The binder covers a patch of β-strands and neighbouring loops on a phage tail protein from Pseudomonas. The strands offer aromatic and aliphatic side chains interspersed with polar and charged ones, and the starting design, a helical minibinder of 83 residues, meets them mainly with its third helix while its second reaches the loops.

Target sequence: MARAALNIVGKTGEKYFMDSMGGTDVDCYRKEVGVYCVTGSQGMVPYPPEDVGWGYTLHPSESRAEVETYFQDGLLTIYVTMRGAPYDLKTIITLHILVPDLPASQNPPIVSTTSAGDPQPLGDTAES

Starting design: HEDEEEEEIEELIRQIEEEIERALREGGVDVRYLVKVVKAAVEVMLRKISKSKDEEFIFKAQAIITKFQFNVQEKIAEKIKKQ

Backbone model:
């Protein structure tokens, strides 16, 4: 398995940024208020000593939000609450996740997923 | 100003990457400590971008920070794998 990082836009559930050492067939969506789902992952990168993960990152304006992650049957689910109620993030959440290793065949999608050198303008992907 | 904040973030990234590489080269450093150092640096960077209300700048800058976290995570993991 390989490691990847994913930014989810809180208002829409859309992917803003992703970088991966392996597979790039990862998608995310907002299921309902305060619930984001990620497909194509194999869960969060474990914390030390098992691995080198450090969980999720929130914008400081939302540091009071409570976040729980749950992985089962290929679905990573992110539950967000504020003062006990489901809450849509107004900014971004960053997740450090596991993904499948890259196939041996020649495949240029790594180039497309490394658009971090020129991140997509949010305006194009924030139409919701 | 957002341009100044971005430059400060990139300077901090460069400094932390150099320190992590040095610590990994010298050895004897606990992975949990390195992860905590990176986490603290990320919090400083995020506070710099939280001064802006420009959503597009915030998202772009946070992607820069995410790439930094990802790059450092891989450097630490690769060093541990070789031990």
């Amino acid at each position: 398995m390989a490691r990847a990082a994913l930014n989810i836009v809180g208002k829409t559930g859309e992917k803003y940024f992703m970088d991966s050492m392996g597979g790039t067939d990862v998608d995310c969506y907002r299921k309902e208020v305060g619930v984001y789902c990620v497909t194509g992952s194999q869960g969060m990168v474990p914390y030390p000593p098992e691995d080198v993960g450090w969980g999720y990152t929130l914008h400081p304006s939302e540091s009071r939000a409570e976040v729980e992650t749950y992985f089962q049957d290929g679905l990573l689910t992110i539950y967000v609450t504020m003062r006990g109620a489901p809450y849509d993030l107004k900014t971004i959440i960053t997740l450090h996740i596991l993904v499948p290793d890259l196939p041996a065949s020649q495949n240029p999608p790594i180039v497309s997923t490394t658009s971090a050198g020129d991140p997509q303008p949010l305006g194009d992907t924030a139409e919701s | 100003h957002e341009d100044e904040e971005e430059e400060e973030i990139e300077e901090l990234i460069r400094q932390i990457e150099e320190e992590i590489e040095r610590a990994l080269r010298e050895g004897g450093v606990d992975v949990r400590y390195l992860v905590k150092v990176v986490k603290a640096a990320v919090e400083v960077m995020l506070r710099k971008i939280s001064k802006s209300k420009d959503e597009e700048f915030i998202f772009k800058a946070q992607a820069i920070i995410t790439k930094f976290q990802f790059n450092v995570q891989e450097k630490i993991a690769e060093k541990i794998k070789k031990q």

Nothing here has been measured: structures and binding effects alike are computational predictions. Each variant is compared with the parent, the best design up to that point. Residues belong to the binder unless identified as the target's.

F70I/Q73M/A77W alters the far end of helix 3, where F70 lies across target A4, A5, D19, S20 and M21, Q73 meets target R3, V52 and W54, and A77 touches target V52. The variant is one to drop, with much poorer predicted binding. I70 no longer reaches target A5 or S20, M73 keeps only target V52, and W77 leans on target R3. A branched side chain probably covers the strands less well than a flat ring.

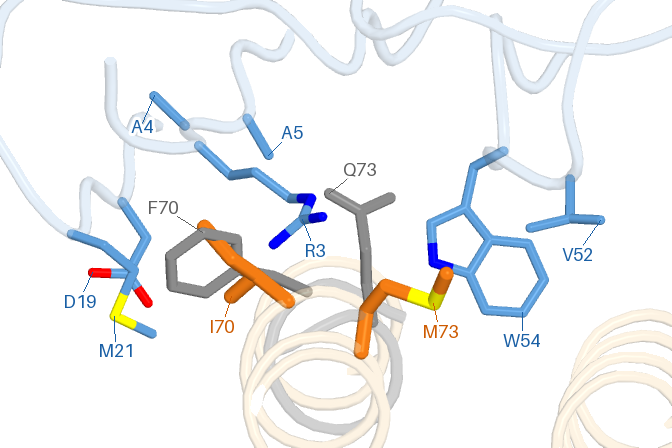
F70I and Q73M near target R3, A4, D19, M21 and V52, with old side chains gray, new ones orange and target residues blue. Throughout, dashed lines are the polar contacts of just the one model drawn; a bond that most other predictions lack is treated as absent in the text.

In E55D/Q73A/I76V, the old residues are E55, salt-bridged to target K11, Q73 against target R3, V52 and W54, and I76, which grazes target V52. Introduced into this binder, the set is a large predicted setback. V76 settles on target V52, but A73 loses target R3 and D55 scarcely reaches target K11. Aspartate keeps the charge yet seems too short for the salt bridge.

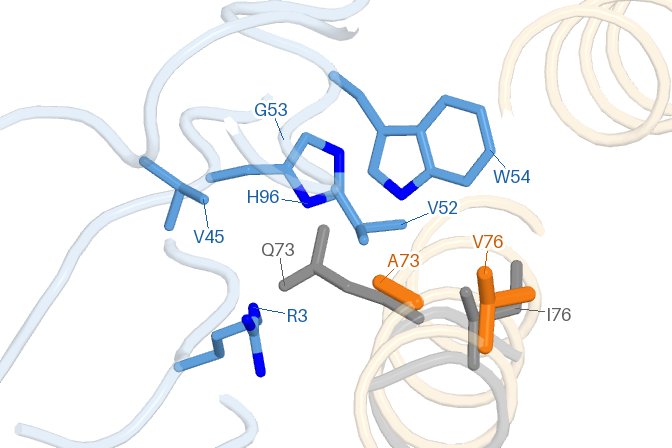
Q73A and I76V beside target R3, V52 and W54.

L46P/A63S/Q69M replaces L46 on target P60, A63 on target Y16 and F17, and Q69 on target W54 and H96. After these substitutions, the binder is expected to bind more loosely. P46 and M69 keep the same partners, while S63 trades target Y16 for a hydrogen bond to target N7. Proline may strain helix 2, and I49 does lose target H59.

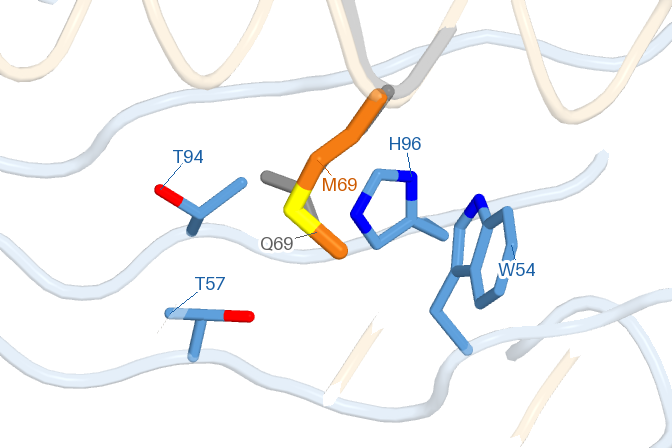
Q69M among target W54, T57, T94 and H96.

G27P/F59L/K60R changes a loop glycine away from the interface, F59 on target V9, Y16, T91 and I92, and K60 at the fringe of target Y16. Once it is introduced, the modelled interaction weakens sharply. L59 retains only target Y16 and I92, P27 and R60 add no firm contact, and the E55 salt bridge disappears. Leucine probably underfills this hydrophobic patch.

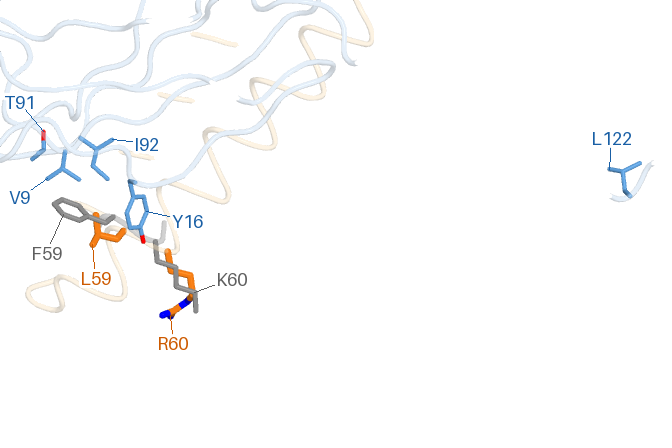
F59L and K60R near target V9, Y16, T91 and I92.

S50E/N71R/Q73L involves S50 on target P60, N71 with no steady partner, and Q73 on target R3, V52 and W54. For the complex, this is a predicted affinity-enhancing change, and it becomes the parent. R71 forms a salt bridge with target D19, taking over from K67, while E50 stays on target P60 and L73 rests on target V52. Arginine's reach and leucine's hydrophobicity may both help, though their shares cannot be separated.

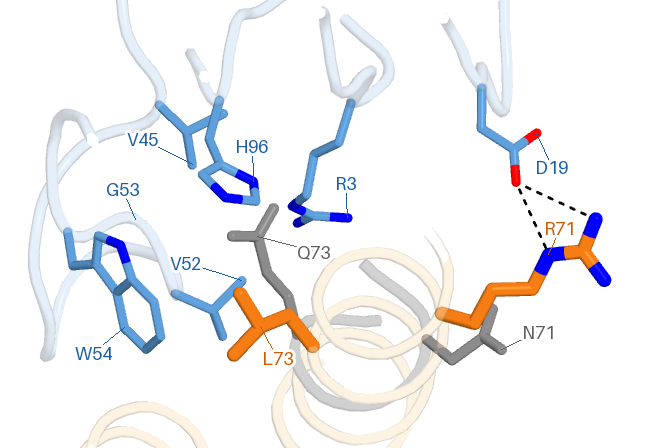
Q73L and N71R with target R3, D19, V52 and W54.

E50S/Q62A/Q69E restores serine where E50 meets target P60, and replaces Q62 on target H59 and I92 and Q69 on target W54 and H96. The variant should bind less tightly than the parent. The binder shifts: S50 only brushes target H59, A62 loses it, and E69 gives up target W54 while hydrogen-bonding to target H96. L73 and A77 also leave target V52, so a looser hold on the loops is a plausible cause.

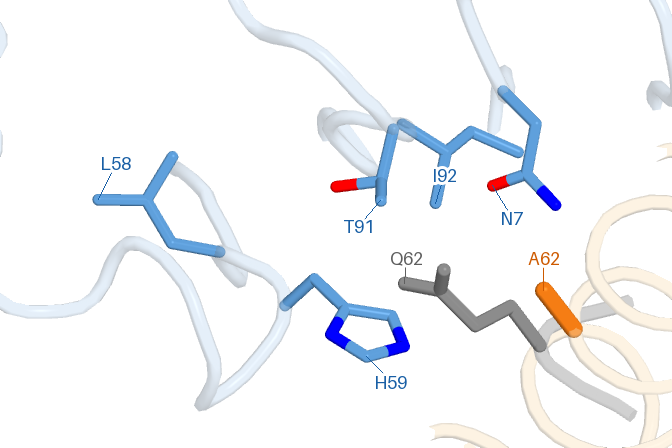
Q62A near target N7, H59 and I92.

R47A/Q62S/A77E replaces R47, which skims target P60, Q62 on target H59 and I92, and A77 on target V52. This variant is a keeper, predicted to bind better, and is the new parent. In a shifted pose, S62 hydrogen-bonds to target H59, E77 makes a salt bridge with target R3 and a hydrogen bond to target W54, and E50 bonds to the backbone of target S61. A47 remains marginal. The added polar pairings at both ends of the site probably account for the gain.

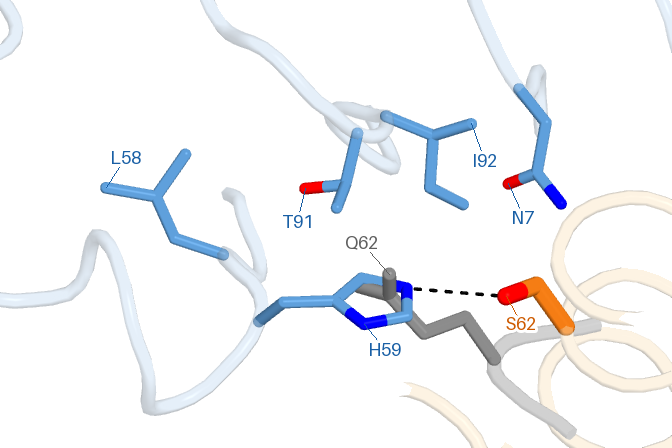
Q62S beside target N7, H59 and I92.

L73A/E74Q/E77D acts on L73, now against target G53 and W54, and on E74 and E77, both salt-bridged to target R3. Introduced together, they are a setback for computed binding. A73 still touches target W54, but Q74 keeps only target M21, and D77 sits near the like-charged target D51. Losing the salt bridges to target R3, with some repulsion added, is the likely cost.

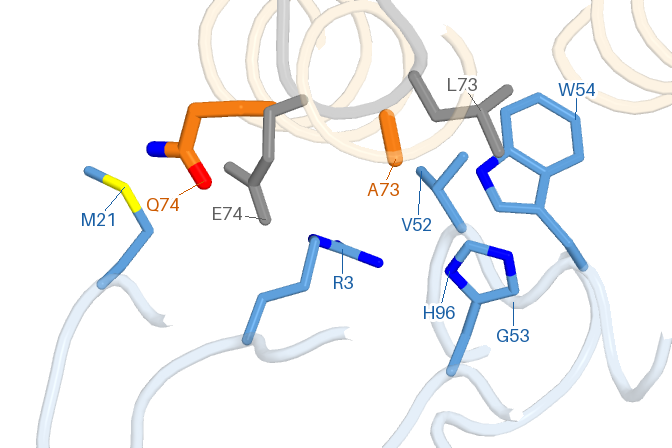
L73A and E74Q around target R3, M21 and W54.

E6M/E55Y/E56Y changes E6, outside the interface, E55, paired with target K11, and E56, which lies against target Y16 and hydrogen-bonds to it. After these substitutions, the binder is predicted to bind far more loosely. No reliable pose emerges, so new contacts cannot be read. Removing the acids at the start of helix 3 may unseat that end.

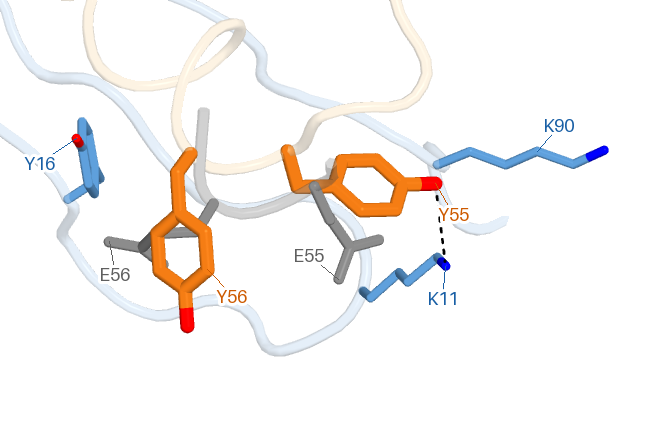
E55Y and E56Y near target K11, Y16 and K90.

K60F/S62N/K67R replaces K60 at the edge of target Y16, S62 at target H59 and I92, and K67 on target F17. Once it is introduced, the predicted interaction weakens greatly. The placement of the binder is too uncertain to supply an explanation, although asparagine may fit poorly where serine sat.

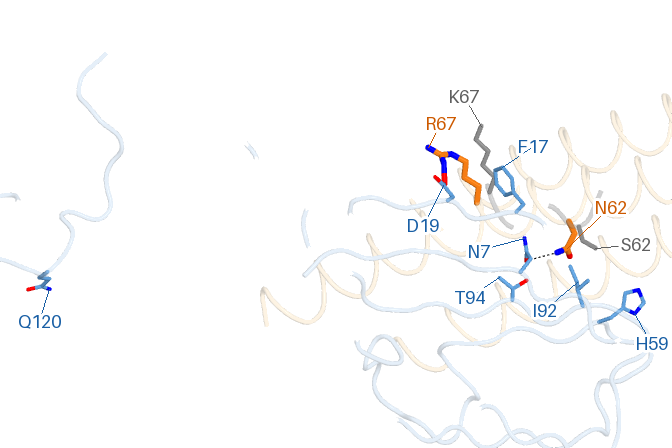
K67R and S62N near target F17, D19, H59 and I92.

F59K/F70L/R71N takes F59 from target V9, Y16 and I92, F70 from a broad patch that now includes target R3, W54 and H96, and R71 from target D19. For the complex, this is a strongly affinity-reducing change in the prediction. The binder moves, K59 keeps only target Y16, L70 covers less surface, and N71 makes no salt bridge. A charge on a hydrophobic patch, thinner packing and the lost ion pair could each contribute.

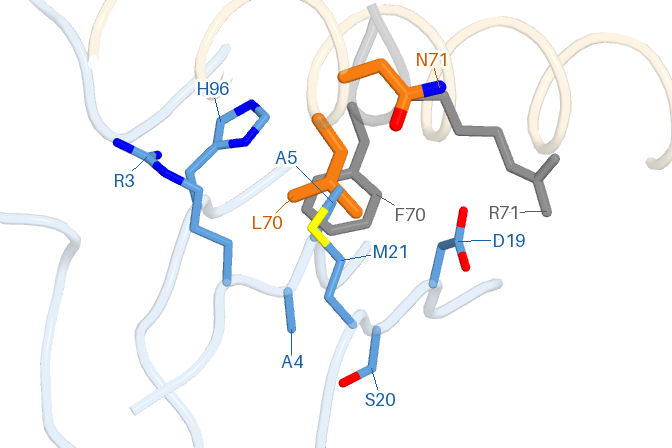
F70L and R71N with target R3, A4, D19 and M21.

E55Q/F59I/K60F changes E55 at target K11, F59 on target V9, Y16 and I92, and K60 just touching target Y16. The variant should bind much less tightly than the parent. As the pose shifts, Q55 turns to the backbone of target K90, I59 loses target V9, and F60 finds target P119. These new contacts apparently cannot make up for the lost salt bridge and aromatic packing.

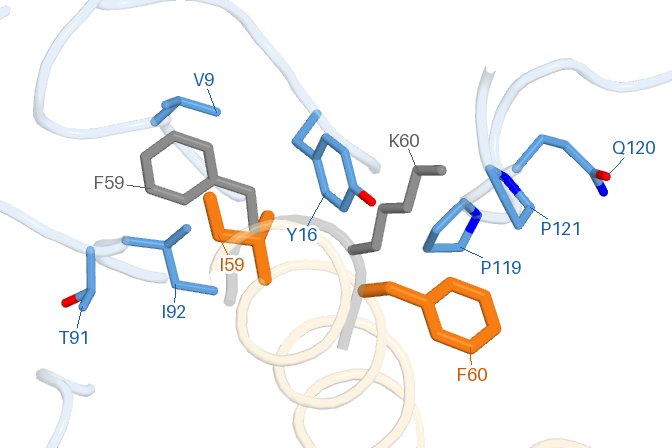
F59I and K60F near target V9, Y16, I92 and P119.

D3Y/E7L/S62Q combines substitutions at non-contacting positions in helix 1 with a return to glutamine at S62, the hydrogen-bond partner of target H59. It is one to drop, with weaker predicted binding. Y3 and L7 stay clear of the target. Q62 touches target H59 and I92 without the hydrogen bond, and E50 loses its bonds to target S61. Serine seems to suit this pose better, though the distant substitutions may matter too.

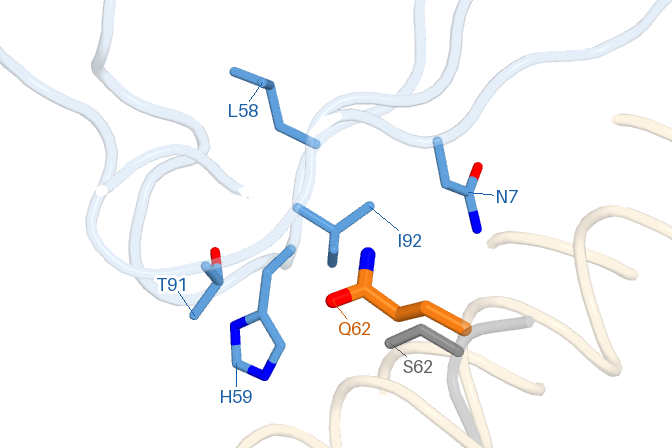
S62Q beside target N7, H59 and I92.

E56W/Q69H/R71Y replaces E56 at target Y16, Q69, which hydrogen-bonds to target T57 and rests on target H96, and R71, paired with target D19. Introduced into this binder, it is a major setback for predicted binding. No dependable complex is obtained. Rigid rings may be unable to reproduce the polar contacts of these flexible side chains.

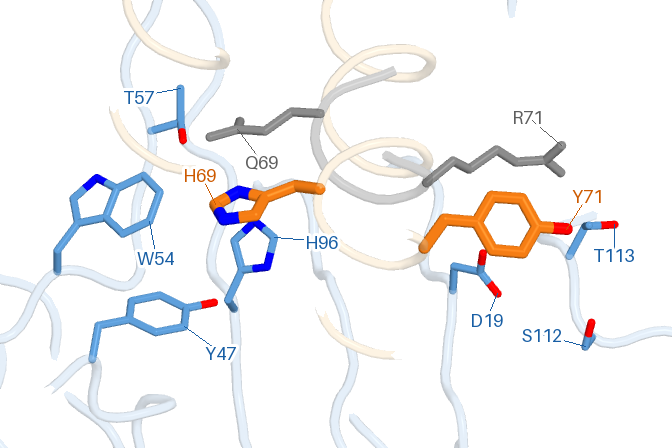
Q69H and R71Y near target D19, W54, T57 and H96.

D3E/E6Y/E78F alters D3, E6 and E78, none in steady contact with the target. After these substitutions, the binder is expected to bind much more loosely. The new residues make no steady contact either. Helix 2 gains packing on target P48 and W54, while L46 leaves target H59 and E50 loses its bonds to target S61. The contacts do not explain so large a loss.

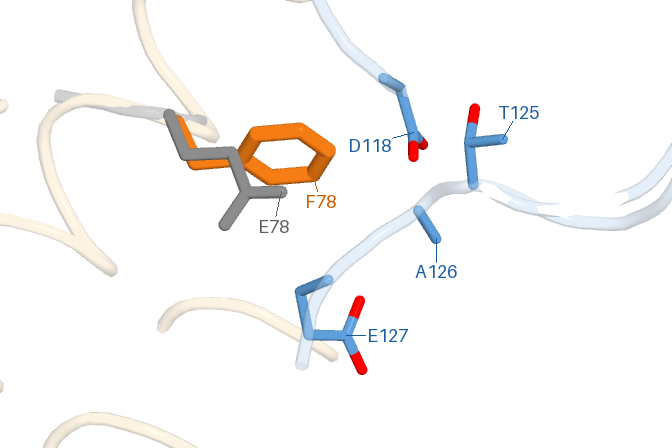
E78F with target D118, T125, A126 and E127, the old binder overlaid on the new pose.

E43K/A47S/E78H changes E43 and A47, both on the margin of target P60, and the non-contacting E78. Once it is introduced, the computed interaction weakens. S47 remains peripheral, and K43 and H78 have no steady partner. Again L46 slips from target H59 and E50 loses its bonds to target S61, which suggests an indirect effect on how helix 2 sits.

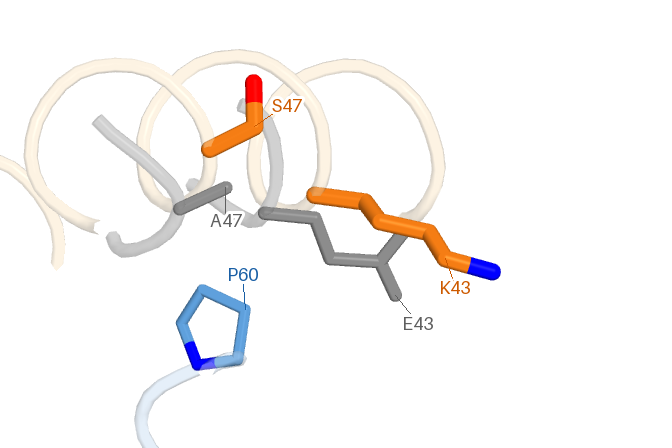
A47S and E43K near target P60.

L46F/F59M/E74Q replaces L46 on target H59 and P60, F59 on target V9, Y16 and I92, and E74, which touches target M21 and W54 and pairs with target R3. For the complex, the modelled change is strongly affinity-reducing. F46 adds target T57 and M59 keeps the ring's partners, but Q74 retains only target M21. The lost salt bridge is a likely contributor, and methionine may pack less snugly than phenylalanine.

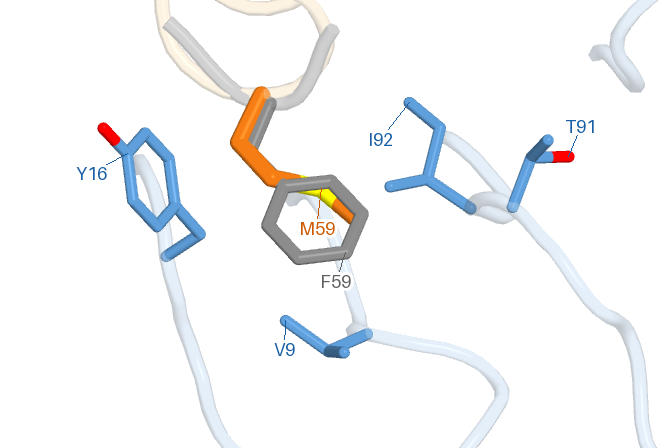
F59M against target V9, Y16, T91 and I92.

K39P/E56K/T66S changes K39, without a steady partner, E56 at target Y16, and T66, which hydrogen-bonds to target N7 and T94 and lies against target F17. The variant should bind far less tightly than the parent. The pose shifts and P39 meets target W54, but K56 disengages and S66 keeps only its bond to target N7. Threonine's methyl group probably helps seat it, and proline may distort helix 2.

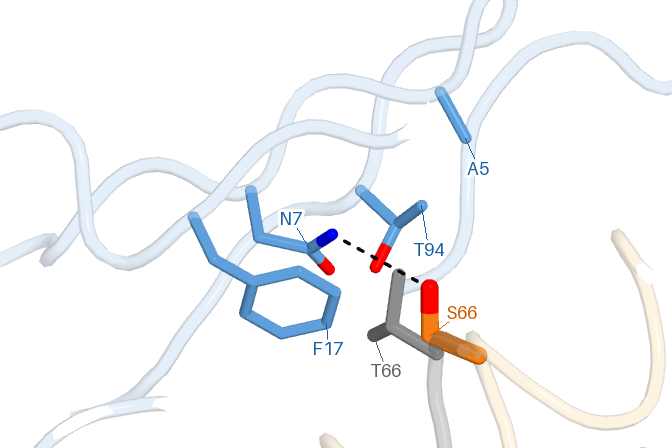
T66S among target A5, N7, F17 and T94.

The best design overall carries S50E/N71R/Q73L and R47A/Q62S/A77E. It is predicted to bind far better than the start, and its interface is modelled with confidence.

Final design: HEDEEEEEIEELIRQIEEEIERALREGGVDVRYLVKVVKAAVEVMLAKIEKSKDEEFIFKASAIITKFQFRVLEKIEEKIKKQ

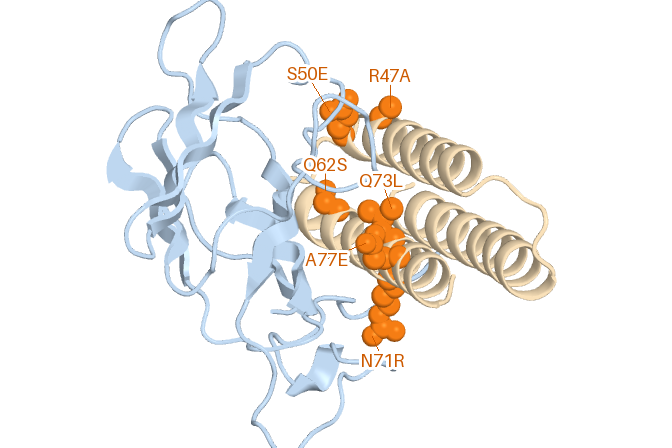
The final complex, with the target pale blue, the binder pale orange and side chains that differ from the start as orange spheres.

The predictions favor a third helix anchored by F59 on target V9, Y16 and I92 and by F70 across target A4, A5 and D19 to M21. Between them, T66 suits target N7 and T94, a small hydroxyl at 62 suits target H59, and Q69 suits target T57 and H96. Further along, L73 covers target G53 and W54. Long charged side chains are favored around this core: E55 for target K11, R71 for target D19, and E74 and E77 for target R3, with E56 hydrogen-bonding to target Y16. On helix 2, L46, I49 and E50 hold the target loop from H59 to S61.

Substitutions always came in groups, so these preferences are inferences. The predictions argue against replacing either phenylalanine with a non-aromatic residue, shortening or neutralizing the paired glutamates, swapping polar contacts for bulky rings, and putting proline into helix 2. Even positions away from the target deserve care, since changing only those can lower predicted binding sharply.